# Editing a nanobody against a ribosomal subunit interface protein

The target is a ribosomal subunit interface protein from an unclassified Oleiphilus, possibly just one domain of it.

Target sequence: MLYLNVNEKVLAYWERTIDLYYNIHLGSLVDDIESVNLFIDKQTSVQDTVYRCELDVIPANGQKISIALELENCGAAIEQIFAKARRSMLRRIRGINEPKTVAQTG

Starting nanobody, numbered sequentially along the chain: EVQLAESGGGLVEPGGSLRLSCAASGRSFEDDAMGWGRQAPGKQRELVATISYSGRKFYVDSVKGRFTISRDNAKNTVYLQMNSLKPEDTAVYYCNAFYLDSSGGEKESWGQGTQVTVSS

A model of the two together, with the target as the first chain:
């Protein structure tokens, strides 16, 4: 289940993109994930705008995975944070399901 | 760009209700977030309610429980139901659209406004 703690104006612009990348990167892992919590904060200064993104993934088994990043491009930030989450989840699944030794036939 | 036209404003007594409508034209808004802002005399315009493309709603604290935003994508129209109106709700109410342009730039459009006056 994806939960959003995102400023309403940022969510207004980016909700469709968030849904897209959530499904692309984590959709195939839904049975291995209990919940995903996304936080995005838009920080606007006189000189620039920066998006701080935080993502907590709670696996069905195992400890919470926490990822944070900051980028000027919000679309890139959303893609990268979900991609990082996918890689972290796949490492967890591989560590659980990967054989310790290569099976021998013969 | 999107053109926004508000209607439904008027004079109402405290405790009364009004329903504002906003018709969008020039583009479909089904992928856009929509909202309502208001500007009272001598004050800055404030956003009071938003509804996302998928129907998620947000309200500022001063209107929670009294105002309801909704959308009808088939009619390209967004609504604001205002109940239990107070004199402090007196303002020009503006329809608002948030969307990304073709280059990914954040865009915000406002309508011309409709006057709401709450007075005994």
């Amino acid at each position: 289940m994806l939960y959003l703690n995102v400023n309403e104006k940022v969510l207004a612009y980016w909700e469709r993109t968030i849904d897209l990348y959530y499904n692309i990167h984590l959709g195939s892992l839904v049975d291995d994930i209990e919940s995903v919590n996304l936080f995005i904060d838009k920080q606007t200064s006189v000189q620039d705008t920066v998006y701080r993104c935080e993502l907590d993934v709670i696996p069905a088994n195992g400890q919470k995975i926490s990822i944070a990043l900051e980028l000027e491009n919000c679309g890139a930030a959303i893609e990268q944070i979900f991609a990082k989450a996918r890689r972290s989840m796949l490492r967890r699944i591989r560590g659980i399901n990967e054989p310790k030794t290569v099976a021998q036939t013969g | 760009e999107v053109q926004l036209a508000e209607s439904g404003g008027g004079l109402v007594e405290p405790g009364g209700s009004l329903r504002l409508s906003c018709a969008a034209s020039g583009r479909s808004f089904e992928d856009d977030a929509m909202g309502w802002g208001r500007q009272a005399p001598g004050k800055q315009r404030e956003l009071v309610a938003t509804i996302s493309y998928s129907g998620r709603k947000f309200y500022v604290d001063s209107v929670k429980g009294r105002f309801t935003i909704s959308r009808d994508n088939a009619k390209n129209t967004v609504y604001l139901q205002m109940n239990s109106l107070k004199p402090e709700d007196t303002a020009v109410y503006y329809c608002n659209a948030f969307y990304l342009d073709s280059s990914g730039g954040e865009k915000e459009s406002w309508g011309q406004g409709t006057q709401v006056t709450v007075s005994s």

All structures and binding effects described here come from computer prediction, and none from laboratory measurement.

## 1. F98I

The starting nanobody is the first baseline. Its F98, in the CDR3 loop, rests against K9, A12 and Y13 on a target helix. With F98I, predicted affinity falls sharply.

The candidate has no reliable bound pose. Isoleucine is still hydrophobic but smaller than phenylalanine, and in this sequence context the lost surface may matter.

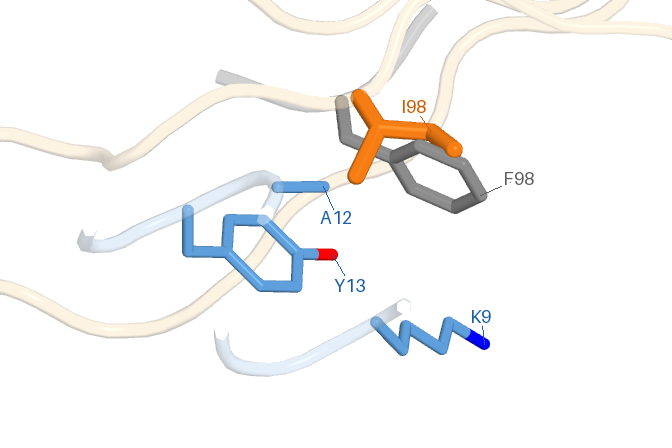
F98I laid onto the baseline pose near target K9, A12 and Y13, with the old side chain gray, the new one orange and target residues blue. These views use one predicted model apiece and draw its polar contacts as dashes; the discussion ignores those that don't recur across predictions.

## 2. R56F/Y99T

The binder's R56, in CDR2, forms a salt bridge with target E15, while Y99 in CDR3 only grazes target Y13. R56F/Y99T is computed to be strongly unfavorable.

No convincing complex emerges. Phenylalanine cannot pair with glutamate's negative charge, which is a plausible cost, but the two edits cannot be judged separately.

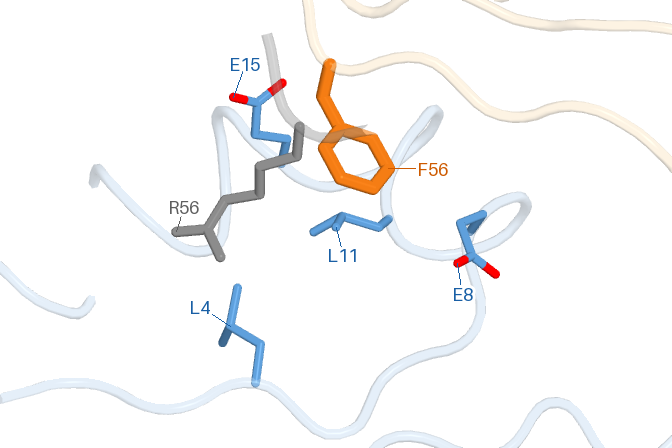
R56F with target L4, E8, L11 and E15.

## 3. A33W

In CDR1, the binder's A33 sits against target A12. Exchanging it for tryptophan is predicted to destabilize the complex severely.

Where this candidate would sit is uncertain. Two alanines in contact imply a close approach between the backbones, probably too close for tryptophan's double ring.

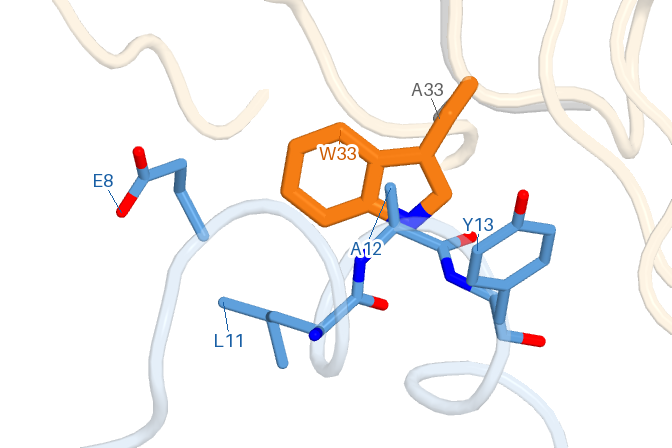
A33W laid onto the baseline pose near target E8, L11, A12 and Y13.

## 4. A33Y/Y53E

This candidate changes A33, the neighbor of target A12, along with Y53 in CDR2, which lies against target E15 and R16 and hydrogen-bonds to D19. Predicted affinity falls steeply.

Again there is no dependable pose. Tyrosine may crowd position 33 as tryptophan seems to, and glutamate at 53 would bring a negative charge near the target's acidic E15 and D19. Either could be responsible.

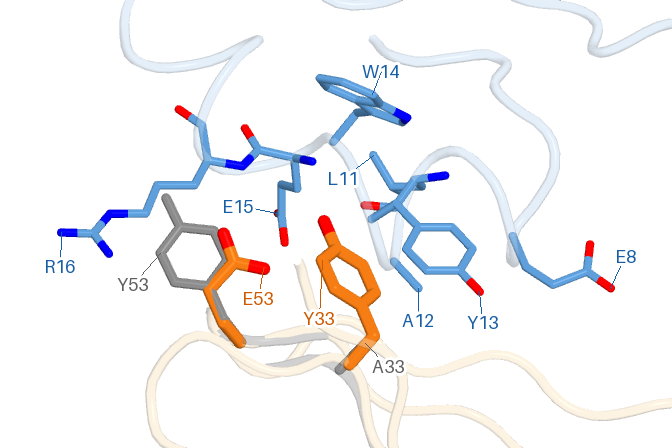
A33Y/Y53E laid onto the baseline pose near target E8 and L11 through R16.

## 5. Y53F

Y53F keeps the binder ring that touches target E15 and R16 and removes the hydroxyl that can bond to D19. The edit is computed to be highly unfavorable.

The prediction settles on no clear binding arrangement. Since only the hydroxyl is gone, the starting design appears to depend on that polar group, probably for its link to D19.

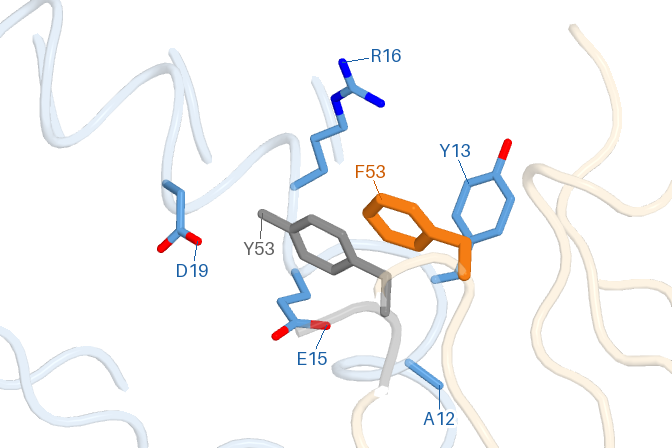
Y53F with target A12, Y13, E15, R16 and D19.

## 6. Y53T/S54D

The binder's Y53 spans target E15, R16 and D19, and the adjacent S54 hydrogen-bonds to E15. Y53T/S54D is predicted to destabilize the complex greatly.

The pose is too uncertain to read contacts from. Threonine probably lacks tyrosine's reach, and aspartate may repel E15, though their shares of the loss are unknown.

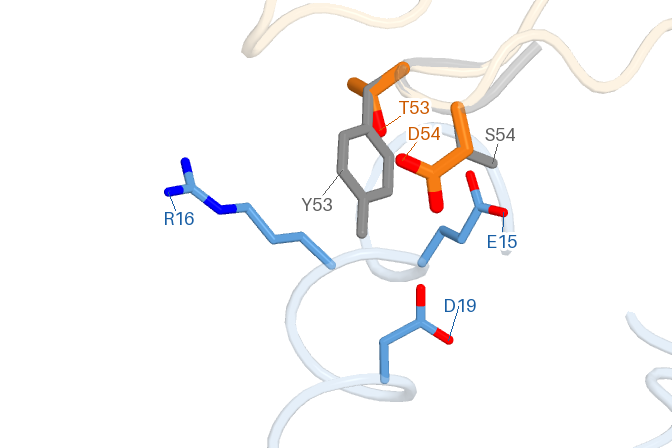
Y53T/S54D laid onto the baseline pose near target E15, R16 and D19.

## 7. S54T/E106L

Here the binder's S54, bonded to target E15, changes along with E106 in CDR3. E106 touches target Y13, hydrogen-bonds to W14 and Y51, and forms a salt bridge with K42. Predicted affinity falls a long way.

No trustworthy pose results. Leucine's side chain offers neither charge nor hydrogen bonds, making it the likelier culprit, but S54T is not tested alone.

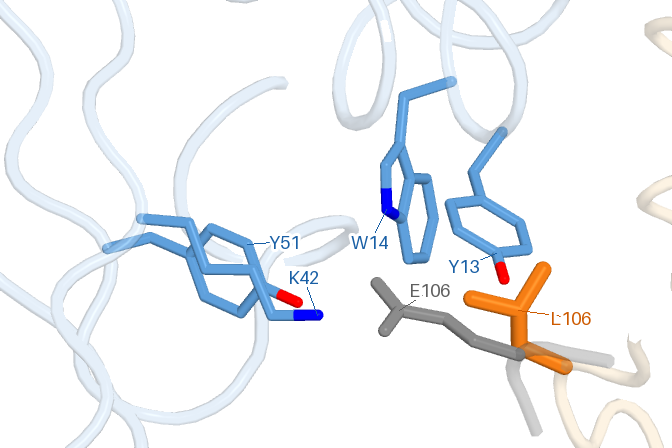
E106L laid onto the baseline pose near target Y13, W14, K42 and Y51.

## 8. S52T

The binder's S52, in CDR2, hydrogen-bonds to target E15, and threonine adds a methyl group while keeping the hydroxyl. S52T is computed to be strongly favorable and becomes the baseline.

T52 retains the bond, and the binder's Y53 and S54 gain backbone hydrogen bonds to E15. In CDR3, E108 gains a hydrogen bond to target Y13. The branched side chain may steady CDR2 in a shape that cups the glutamate.

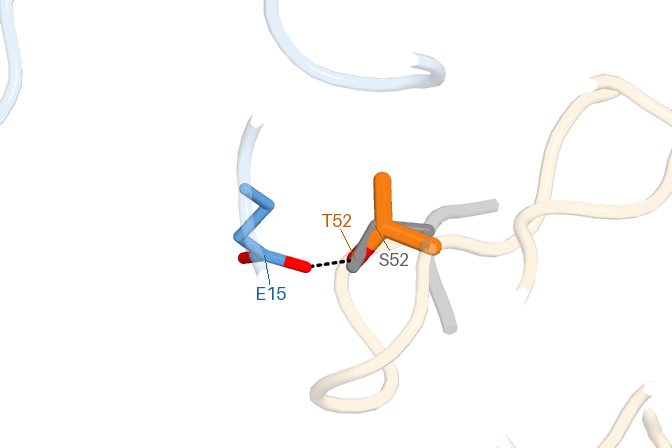
S52T with target E15.

## 9. M34Y

M34, in the binder's CDR1, has no lasting contact with the target. M34Y is predicted to stabilize the complex and joins S52T in the baseline.

Y34 makes no lasting contact either, and the bond from binder E108 to target Y13 disappears, so the contacts do not explain the gain. Position 34 usually faces into a nanobody's core, and the effect may come through loop support.

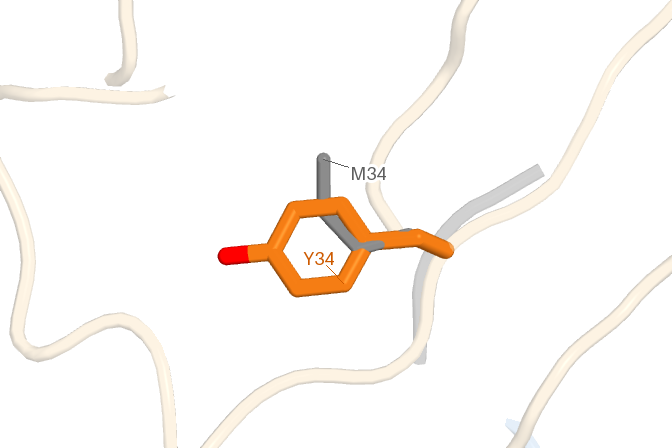
M34Y, with no target residue close enough to be drawn.

## 10. Y99I

The binder's Y99 only brushes target Y13. With isoleucine in its place, predicted affinity is essentially unchanged, and the baseline keeps tyrosine.

I99 is just as peripheral, and binder E106 stops leaning on target W14 at no evident cost. The ring at 99 seems to contribute little.

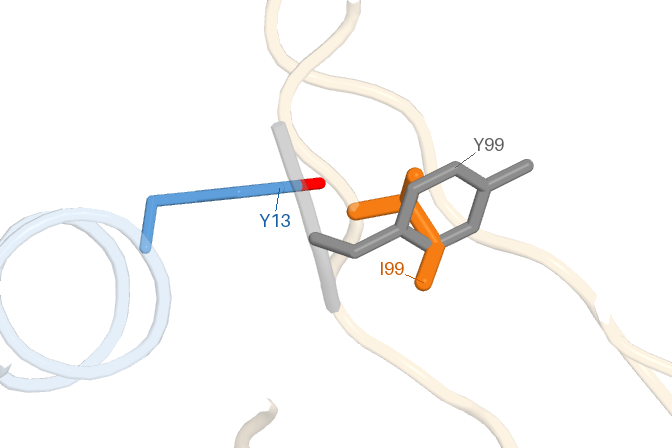
Y99I with target Y13.

## 11. F98I/E108D

The binder's F98 covers target K9, A12 and Y13, and E108 forms a salt bridge with K9. Both are shortened in F98I/E108D. Predicted affinity rises, and the pair is carried forward.

I98 touches the same target residues. D108 keeps the salt bridge and also rests against Y13 and hydrogen-bonds to it. Binder Y53 trades its backbone bond to target E15 for packing against it and re-forms a bond to D19, while binder K107 loses its backbone bond to Y13.

F98I alone was strongly unfavorable in the starting design, so its effect depends on context. The shorter side chains may fit the helix well together, or S52T and M34Y may make isoleucine tolerable. Neither new edit can take the credit alone.

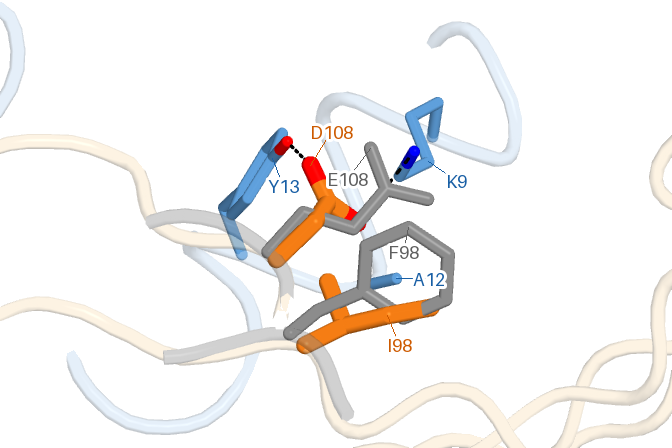
F98I/E108D with target K9, A12 and Y13.

## 12. F58W/L100D

The binder's F58, beside CDR2, touches target E8 and L11, and L100 in CDR3 lies against target Y13 and W14. F58W/L100D is predicted to destabilize the complex substantially, and the baseline stands.

W58 keeps only E8, while binder R56 picks up L11. D100 still touches W14 and gains a hydrogen bond to target T17, but leaves Y13. Placing a charge against aromatic rings is probably costly, although the bulkier W58 may also contribute.

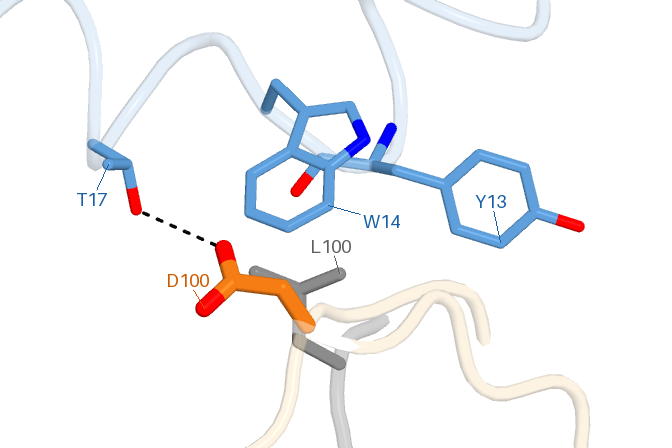
L100D with target Y13, W14 and T17.

## 13. S54N

The binder's S54 bonds to target E15 through both backbone and side chain. S54N is computed to be roughly neutral and is not adopted.

N54 makes only glancing contact with target E15 and D19, and binder R56 now lies against E15. With T52 and R56 still there to hold the glutamate, the serine's bonds may be dispensable.

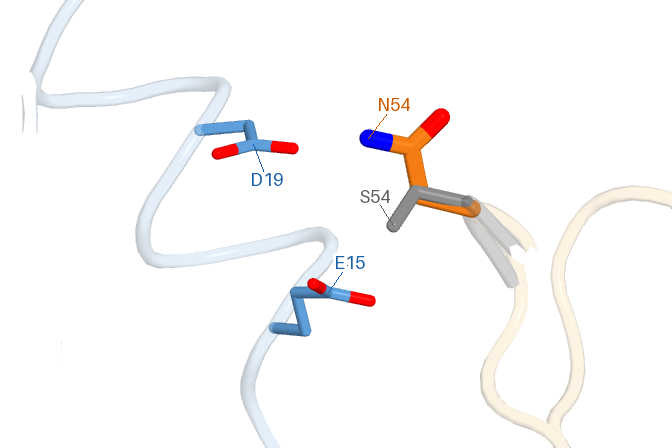
S54N with target E15 and D19.

## 14. R56K

R56K exchanges the binder arginine that pairs with target E15 for another positive residue. Predicted affinity holds about level, and arginine stays in the baseline.

K56 forms the same salt bridge, which suggests that charge matters more here than the shape of the group carrying it.

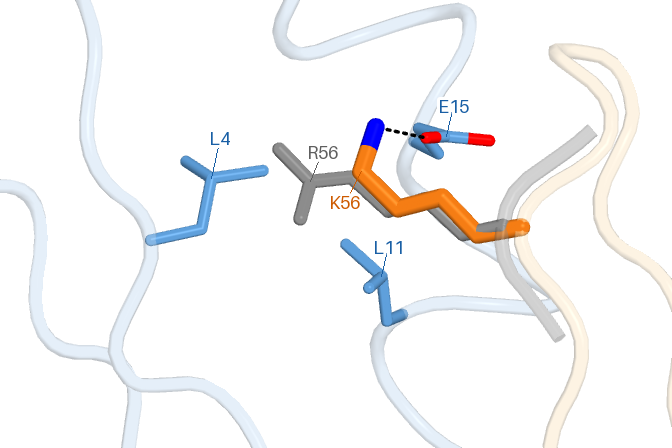
R56K with target L4, L11 and E15.

## 15. I98P

The binder's I98 sits against target K9, A12 and Y13. Proline at this position is computed to be unfavorable and is set aside.

P98 keeps A12 and Y13 but loses K9, and binder D108 loses its salt bridge to that lysine. Binder T52 and F58 also stop packing against target E15 and L11, respectively. Proline's short side chain and constrained backbone may shift how the whole binder sits on the helix.

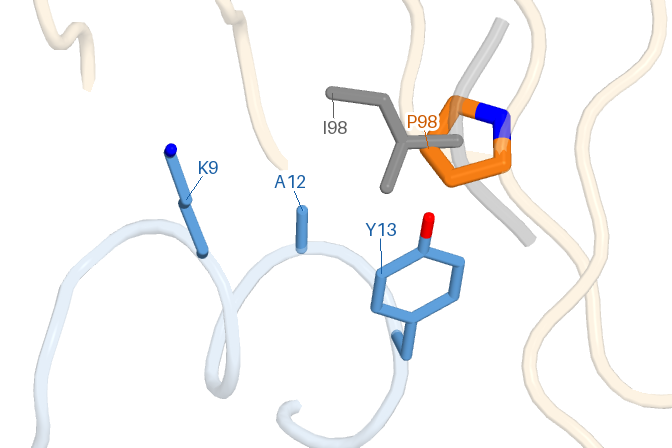
I98P with target K9, A12 and Y13.

## 16. Y53P/Y99R

The binder's Y53 lies across target E15, R16 and D19 and hydrogen-bonds to D19, whereas Y99 only skims target Y13. With Y53P/Y99R, predicted affinity falls, and the baseline is retained.

P53 reaches only E15, and R99 stays at the margin. Binder D31, F58 and D108 lose their packing against target R16, L11 and Y13, respectively. The missing tyrosine at 53 is the likelier cause, consistent with Y53F, though a cost from R99 cannot be excluded.

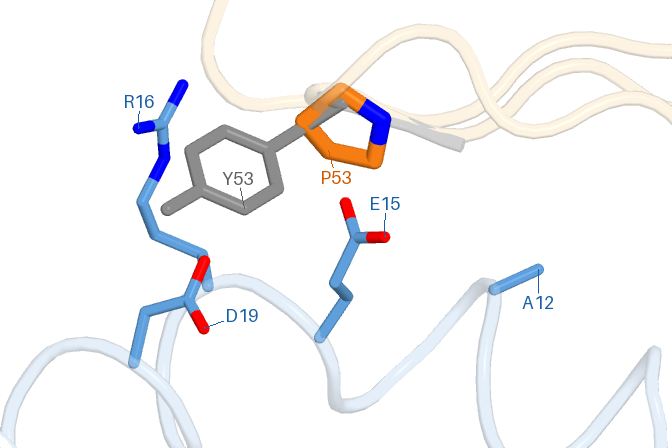
Y53P with target A12, E15, R16 and D19.

## What this target wants from a binder

The best design is candidate 11, carrying M34Y/S52T/F98I/E108D. Its modelled interface is confident, and its predicted affinity is far above that of the starting nanobody.

Final sequence: EVQLAESGGGLVEPGGSLRLSCAASGRSFEDDAYGWGRQAPGKQRELVATITYSGRKFYVDSVKGRFTISRDNAKNTVYLQMNSLKPEDTAVYYCNAIYLDSSGGEKDSWGQGTQVTVSS

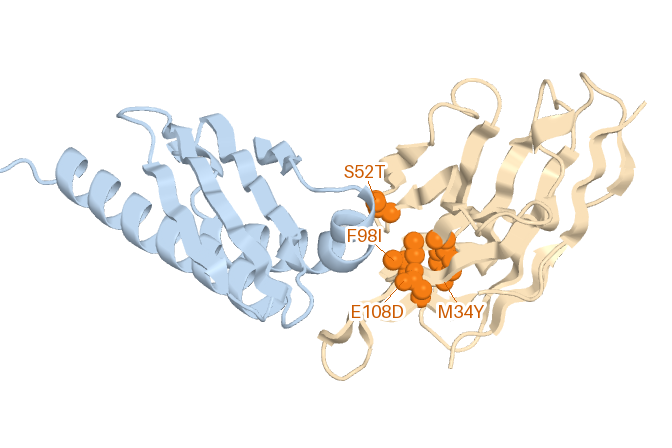
The final complex, with the target pale blue, the binder pale orange and side chains that differ from the start as orange spheres.

The predictions favor a binder that follows the target's helical surface from E8 to D19. Around target E15, they favor threonine at binder position 52 and accept either arginine or lysine at 56, with serine or asparagine at 54. Tyrosine at 53 extends the contact to target R16 and D19, and every candidate replacing it fares worse. The binder's D31, never edited, pairs with R16.

Along the rest of the helix, the predictions favor a small residue at binder position 33, opposite target A12, and hydrophobic side chains at 58, 98 and 100, although 58 and 100 are only changed together. Acidic residues at binder positions 106 and 108 meet target K42 and K9. Isoleucine at 98 is favored only in company with D108, T52 and Y34. Tyrosine at 34 helps without steady target contact, and position 99 tolerates isoleucine.

The predictions argue against bulk at binder position 33, loss of the hydroxyl at 53 and proline at 98. With less certainty, because the evidence comes from paired edits, they also discourage acidic side chains beside target E15, a charge at 100, and removing the charge at 56 or 106.